# Mutating a minibinder against a bacterial PIN domain

The target is a bacterial PIN domain-containing protein, and the starting design is a helical minibinder of 89 residues. All structures here are models, and every effect on binding is predicted from them rather than measured.

Target: MATYLDTNYLVRFLTKDIKVQAETAKKIIENDKIYIANIVLAEVVYILETHYKANKKELCNVLISLIKQPNVSTSSFVPLSLNIYKNERVSFYDSLLLAEVLNSKSQLKSFDKKLLKTHSKYK

Starting design: MNEEFEYNSMKLAIRIIAREAGRKGGSPLKKELRELVSAYVDEFPDPEKKKIALEVLYEVAEEAEKKGEPKLAKVIKEVIKELDEKLES

Here is the predicted structure of the unmutated complex.
């Protein structure tokens, strides 16, 4: 049975800005089978970058290493989405879309030329 | 947690604390940074993992000096010194 984390649970764990909540979250994340939903990942990226001013590449490295834990699961295309986000000038929402399209080997239609160019680079 | 995550997480947390202190002044930074590092060190009794914490602290202090933030660098170096003294006792 998987334990889902909400956005604030993960934010407390990563930033440690509220010590008691960070310690509580750490215990759960270390001891449970964890699932991180795509919407939660997207919200965490947004909050850490906009509120906490986290560096994009450093944030990506943290998230990539977190989901490598054997007890932590995500959608199968999330590792690819984080790699795209780390290395490309696209939003994290666009990186999730690209990774899902690439993983399913599907077509992408968009009016955004940058998004289409990025898709072609990883296709 | 694997070592890659602990290194990356420690680095992220230290930079967040340093950024907040740069906006609010240095006095609360030393206390918060000391508490974060102490929690990290207690979590990693392995000497190699304590070395990782020290490496991250040195790296952030060096970056603060390069950015012209000498007060931040000094506070971080004081925390490093306190950590080394604790290990020697």
């Amino acid at each position: 049975m998987a334990t889902y984390l909400d956005t604030n649970y993960l934010v407390r764990f990563l930033t440690k800005d509220i010590k008691v909540q960070a310690e509580t979250a750490k215990k759960i994340i270390e001891n449970d089978k964890i699932y991180i939903a795509n919407i939660v990942l997207a919200e965490v990226v947004y909050i850490l970058e906009t509120h906490y001013k986290a560096n994009k590449k450093e944030l990506c490295n943290v998230l990539i290493s977190l989901i490598k834990q054997p007890n932590v699961s995500t959608s199968s295309f999330v590792p690819l989405s984080l790699n795209i986000y780390k290395n490309e000038r696209v939003s994290f929402y666009d990186s999730l879309l690209l990774a899902e399209v690439l993983n399913s080997k599907s077509q992408l239609k968009s009016f955004d030329k940058k998004l289409l160019k990025t898709h072609s680079k990883y296709k | 947690m694997n070592e890659e995550f602990e290194y990356n997480s420690m680095k992220l947390a230290i930079r967040i604390i340093a950024r907040e202190a740069g906006r609010k002044g240095g006095s609360p930074l030393k206390k918060e940074l000391r508490e974060l590092v102490s929690a990290y060190v207690d979590e990693f009794p392995d000497p190699e993992k304590k070395k990782i914490a020290l490496e991250v602290l040195y790296e952030v202090a060096e970056e603060a000096e390069k950015k012209g933030e000498p007060k931040l660098a000094k506070v971080i170096k004081e925390v490093i010194k306190e950590l080394d003294e604790k290990l020697e006792s």

The binder's first helix lies across a hydrophobic patch formed by target F13, L14, V62 and L66. Farther along, binder I16 meets target T15 and Y52, while salt bridges join binder E4, R15 and E43 to target K68, E58 and K26, respectively. Each mutant is built on the best design so far, called the parent, and compared with it. Mutations always refer to the binder.

## The N-terminus and the binder's far end

The first mutant is M1T+F5Q. M1 rests on target I29 and Q69, and F5 covers target F13, L14, V62, S65 and L66. Predicted affinity after the pair is greatly reduced. The model no longer places the binder reliably, plausibly because two polar side chains cannot replace the lost hydrophobic cover.

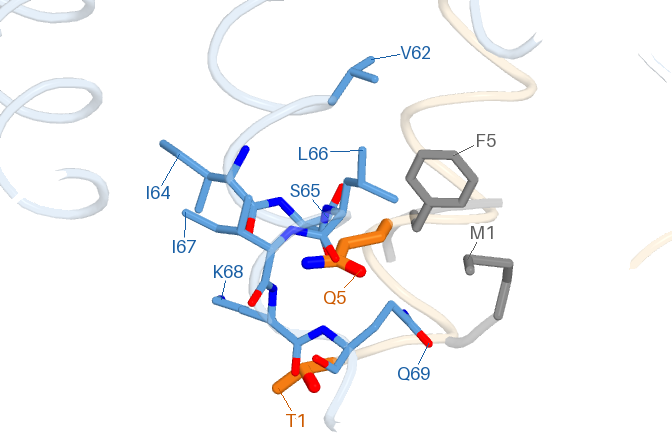
M1T+F5Q laid onto the parent's pose near target V62, S65, L66 and Q69, with old side chains gray, new ones orange and target residues blue. These views use one predicted model apiece and draw its polar contacts as dashes; the description keeps to bonds found in a majority of the models.

K49M+E88G changes helix 3 and the tail, where neither residue has a lasting target contact. The pair is expected to strengthen the complex, and it becomes the parent. Neither new residue engages the target, although binder E35 gains a salt bridge to target K19. Any benefit appears indirect.

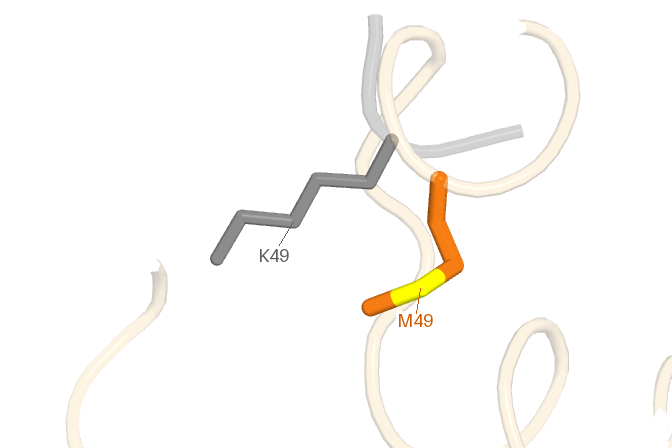
K49M, with the old binder laid onto the new pose and no target residue close enough to draw.

## Helix 1 and its flanking contacts

In F5L+S9T+R15N, F5 sits on the hydrophobic patch, S9 grazes target K16 and V62, and R15 pairs with target E58. Grafting these onto the parent greatly improves its predicted grip, and all three are kept. L5 contacts target F13, S65, L66 and Q69, T9 lies against target F13, L14 and K16, and N15 hydrogen-bonds to target E58. Leucine and threonine's added methyl may together fit the patch better, though no mutation is tested alone.

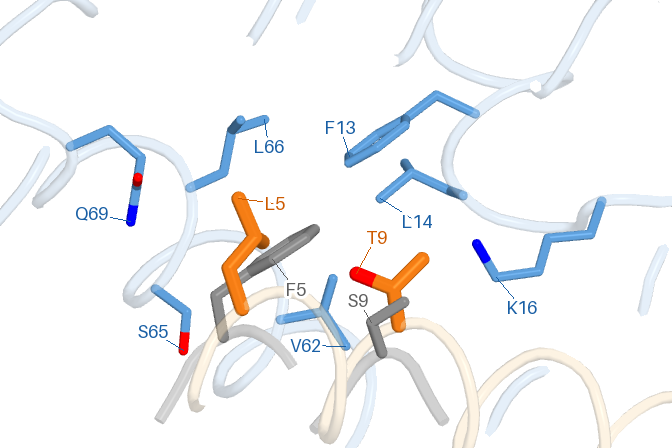
F5L and S9T beside target F13, L14, K16, V62, S65, L66 and Q69.

I16W+F44R replaces I16, which touches target Y52 and A54, and F44, which lies over target K19, V20 and E23. It likely makes a looser binder, so the parent stays. W16 retains only target Y52. R44 forms a salt bridge with target E23 but sits near the positive target K26. The new bridge may not repay the lost packing.

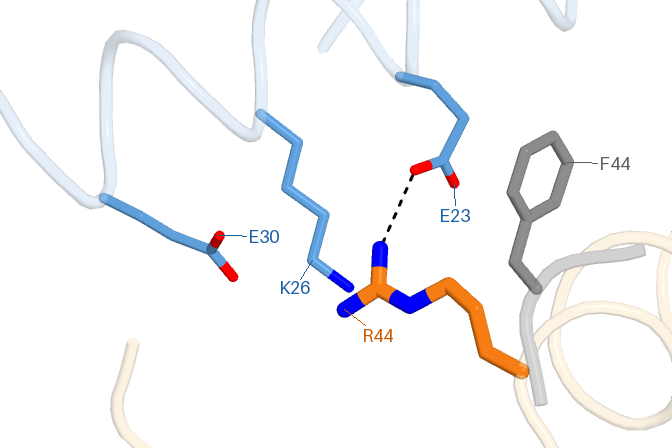
F44R near target E23, K26 and E30, with the old binder laid onto the new pose.

Next is N2S+A39D. N2 makes a backbone hydrogen bond to target Q69, and A39 just reaches target K19. Adding the pair should make binding weaker, and it is dropped. S2 adds a second hydrogen bond to target Q69 and D39 pairs with target K19, but packing by binder M1, A13 and L36 diminishes. Exposed polar contacts compete with water and may be worth little here.

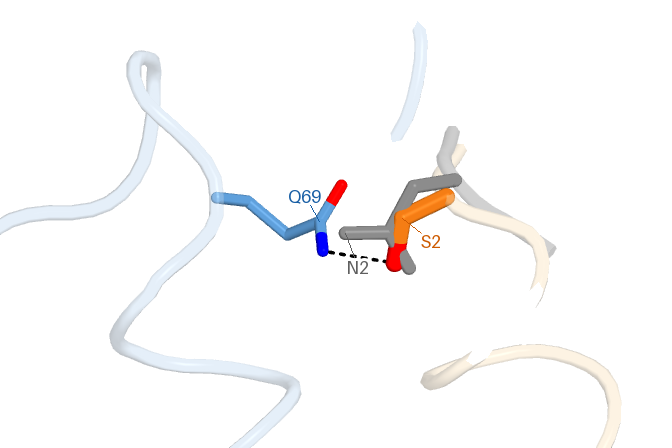
N2S beside target Q69.

## Target K53, E58 and the surrounding surface

R19K+E43Q alters R19, which hydrogen-bonds to the backbone of target K53 and pairs with target E58, and E43, which now has no stable contact. Modelled affinity falls sharply. K19 of the binder keeps the backbone bond but loses the salt bridge, and Q43 rests on target E23. Binder M1, M10 and A13 also lose contacts.

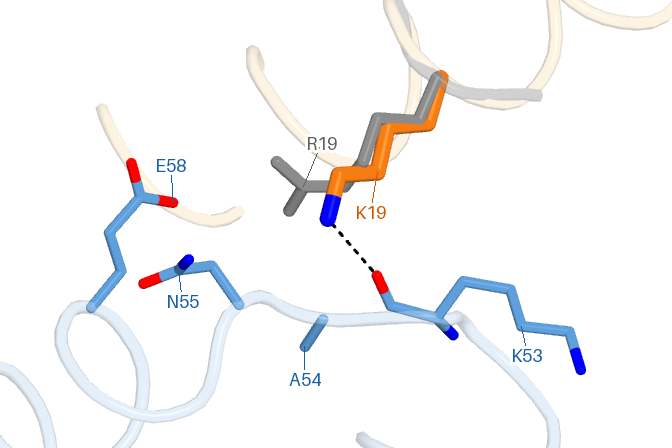
R19K near target K53, A54, N55 and E58.

R19K+S89N repeats the exchange of that doubly linked arginine, this time with a tail residue away from the target. It is expected to leave the complex about unchanged, and the parent stands. The lysine again holds target K53 without target E58, while N89 touches nothing. Losing this bridge therefore seems insufficient to explain the previous drop.

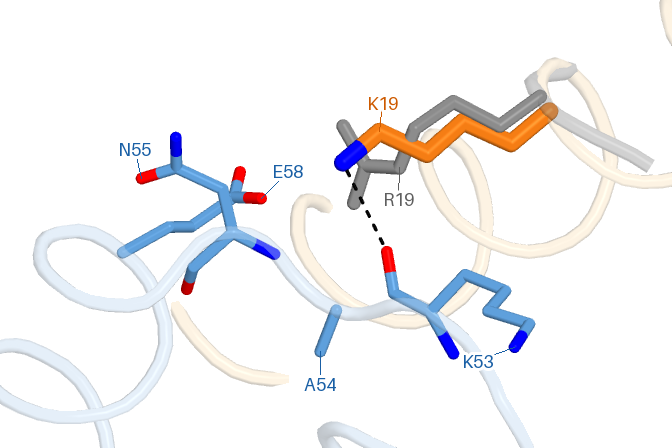
R19K alongside target K53, A54, N55 and E58.

N8L+E43Q pairs the unengaged E43 with N8, which touches target V62 and hydrogen-bonds to target S65. Grafting it onto the parent loosens the predicted grip. L8 keeps target V62 but cannot make the hydrogen bond, and Q43 only skims target K26. Both mutants carrying E43Q so far fare poorly, perhaps because it removes negative charge near target lysines.

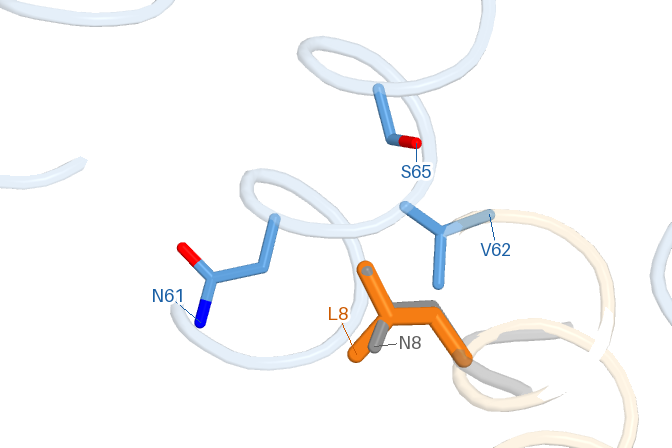
N8L beside target N61, V62 and S65.

In Y40F+E85R, Y40 hydrogen-bonds to target E23, and E85 lies off the interface on helix 4. The mutant is likely a much looser binder. F40 settles on target K16 with no hydroxyl to offer, and R85 makes no contact. The missing hydrogen bond is a plausible cause, though the distant charge reversal may contribute.

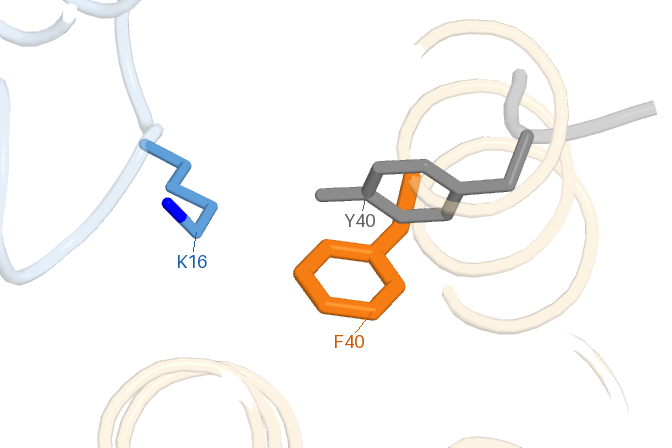
Y40F near target K16, with the old binder laid onto the new pose.

R19K+A39D+E65K combines R19, linked to target K53 and E58, with A39 at the edge of target K19 and the noncontacting E65. Adding these should weaken binding. Binder K19 again lacks the bridge to target E58, D39 pairs with target K19, and K65 remains unengaged. For a second time, the aspartate's salt bridge brings no net predicted gain.

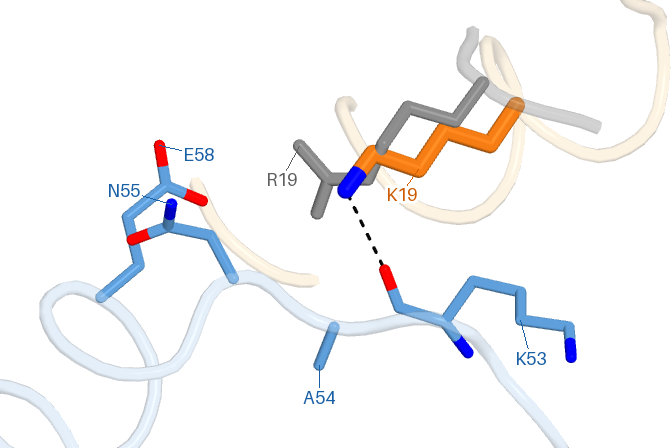
R19K with target K53, A54, N55 and E58.

## The helix 1 face and the N-terminal loop

N8H+A13V changes N8, beside target V62 and S65, and A13, which nestles against target T15 and K16. Computed affinity is greatly reduced. H8 contacts target N61 and V62, and V13 keeps the alanine's partners, but binder T9 loses target F13. The larger side chains may lift the helix off the patch.

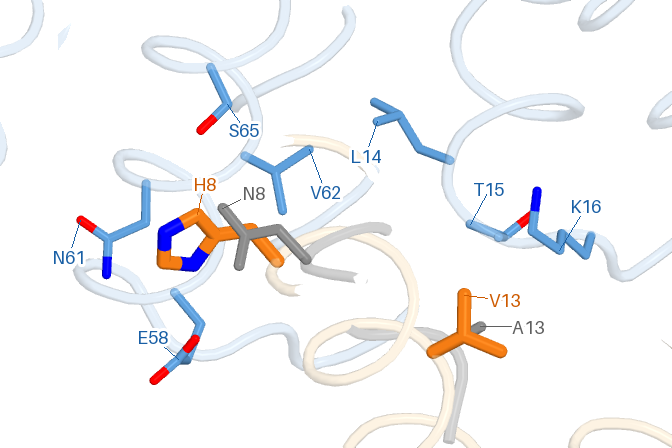
N8H and A13V among target L14, T15, K16, E58, N61, V62 and S65.

N2S+P28E+V41I alters N2, whose backbone binds target Q69, and two residues outside the interface. The set is expected to weaken the complex, leaving the parent in place. S2 again gains a hydrogen bond, while E28 and I41 stay clear of the target. These local contacts do not explain the decline.

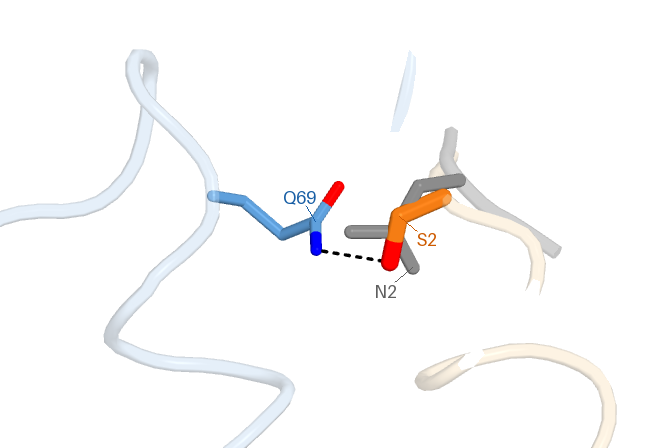
N2S next to target Q69.

In M1E+E35K+M49K, M1 lies on target F13, I29 and E30, E35 brushes target K19, and M49 brushes target K16 and K26. Grafting these onto the parent greatly loosens its modelled grip. E1 and K35 make no lasting contact, and K49 sits near target K26. Lost methionine packing and repulsion between lysines could both contribute.

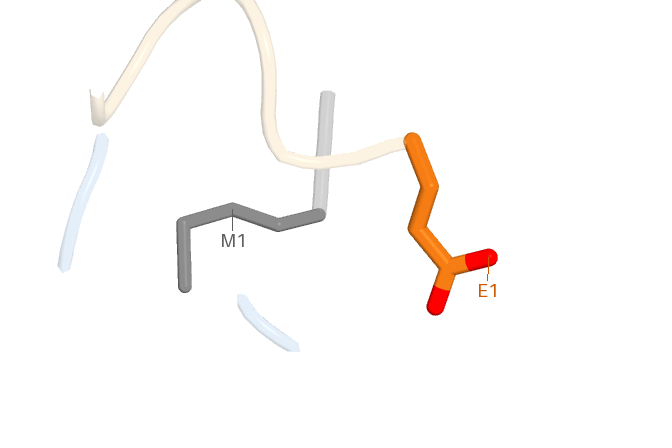
M1E, with the old binder laid onto the new pose and no target residue near enough to show.

L5Y+A13E replaces L5, set among target F13, S65, L66 and Q69, and A13, against target T15 and K16. It likely makes a far looser binder. No dependable pose emerges, so new contacts cannot be read. Both sites may have trouble accommodating larger, more polar groups.

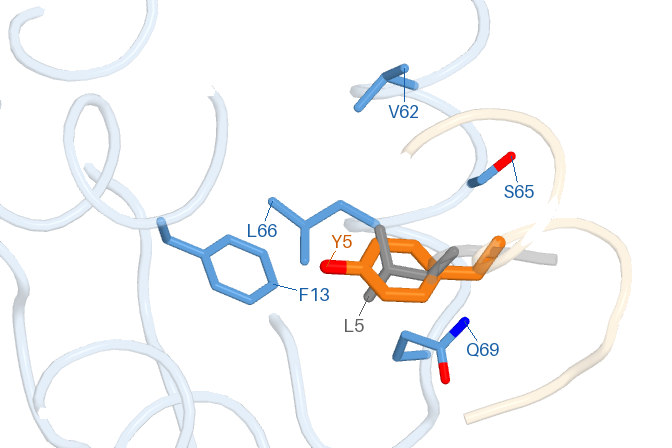
L5Y near target F13, V62, S65, L66 and Q69.

## The interface rim and helix 2

N8L+A39M revisits N8, which touches target V62 and bonds to target S65, and A39, just within reach of target K19. Adding the pair should make binding tighter, and it becomes the parent. L8 only skims target N61, V62 and S65, whereas M39 lies along target K19 and E23. Binder L12 also gains a backbone hydrogen bond to target E58. Methionine covering the aliphatic stems of charged residues is an attractive explanation, but it is not tested separately.

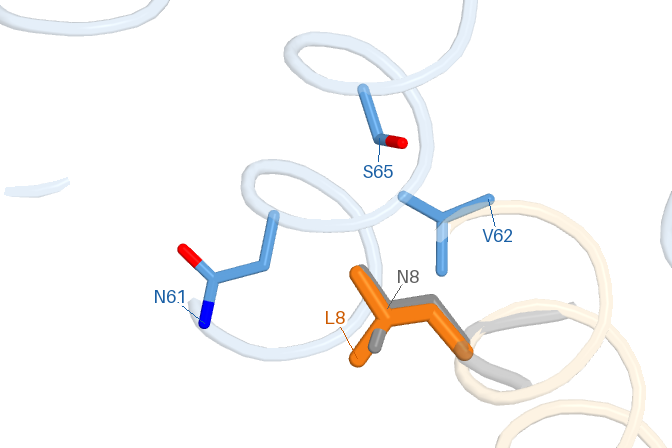
N8L near target N61, V62 and S65.

I14L+P28E changes two residues with no stable target contact. Predicted affinity is essentially unchanged, and the pair is not retained. Both positions remain off the interface, and gains and losses of contact elsewhere may offset each other.

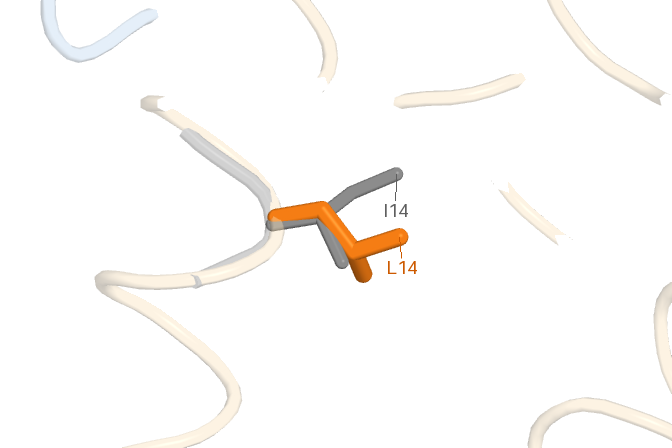
I14L, with no target residue close enough to draw.

N2S+E43Q alters N2, bonded through its backbone to target Q69, and the unengaged E43. It is expected to leave the complex about as strong, so the parent stays. S2 adds its hydrogen bond and Q43 grazes target K19. E43Q is thus not always accompanied by a loss, which weakens the earlier charge explanation.

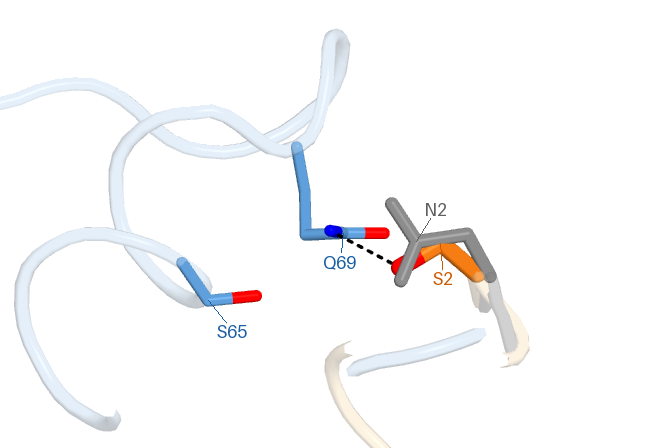
N2S beside target S65 and Q69.

L8F+Y40W enlarges L8, lightly touching target N61, V62 and S65, and Y40, now hydrogen-bonded to target K16 and E23. Grafting these onto the parent greatly loosens its predicted grip, and they are discarded. F8 presses on target N61 and V62, while W40 contacts target K16 without either hydrogen bond. Binder L5 also loses target F13. Extra bulk and the missing hydroxyl are both plausible causes.

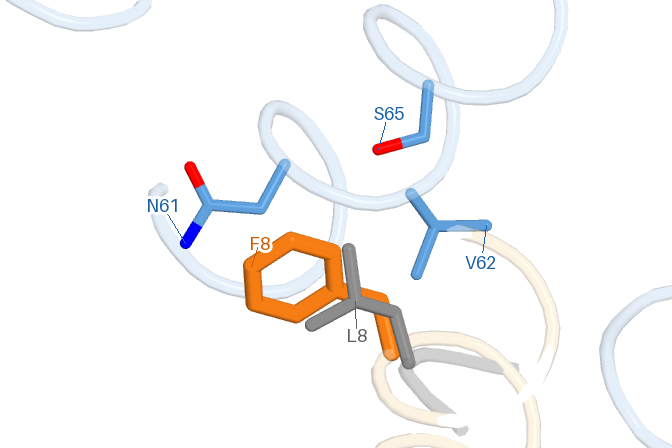
L8F beside target N61, V62 and S65.

## What this target favors

The best design carries F5L+N8L+S9T+R15N+A39M+K49M+E88G. It is predicted to bind far better than the start, with a confidently modelled interface.

Final design: MNEELEYLTMKLAINIIAREAGRKGGSPLKKELRELVSMYVDEFPDPEMKKIALEVLYEVAEEAEKKGEPKLAKVIKEVIKELDEKLGS

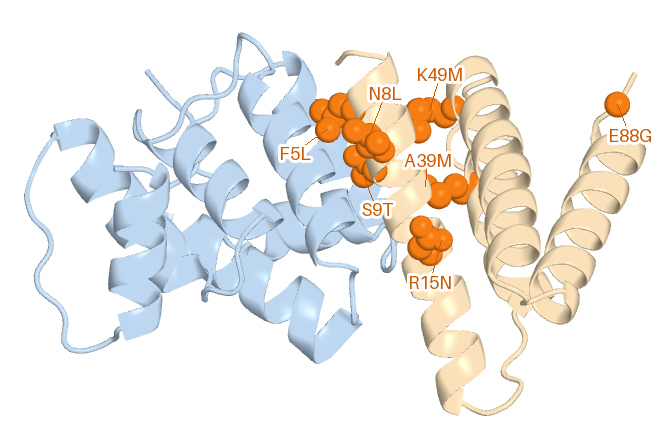
The final complex, with the target pale blue, the binder pale orange and side chains that differ from the start shown as orange spheres.

The predictions favor moderately sized, largely nonpolar side chains on the patch around target F13, L14, I29, V62 and L66, supplied by binder M1, L5, T9 and L12. Binder A13 seems best kept small against target T15 and K16, and I16 aliphatic against target Y52. Polar partners serve the edges, with binder N15 bonding to target E58 and binder R19 to the backbone of target K53.

On the second surface, the models favor binder M39 and F44 covering target K19, V20 and E23, with a tyrosine at binder position 40 to hydrogen-bond to target K16 and E23. Near target K26, the final design offers negative charges at E6 and D46 and a neutral M49.

The predictions argue against polar replacements at binder positions 1 and 5, aromatic rings at 8, larger residues at 13, loss of the Y40 hydroxyl, and positive charge near target K26. Extra salt bridges or hydrogen bonds on the rim do not reliably help. Because every mutant combines changes, these preferences remain inferences about individual positions.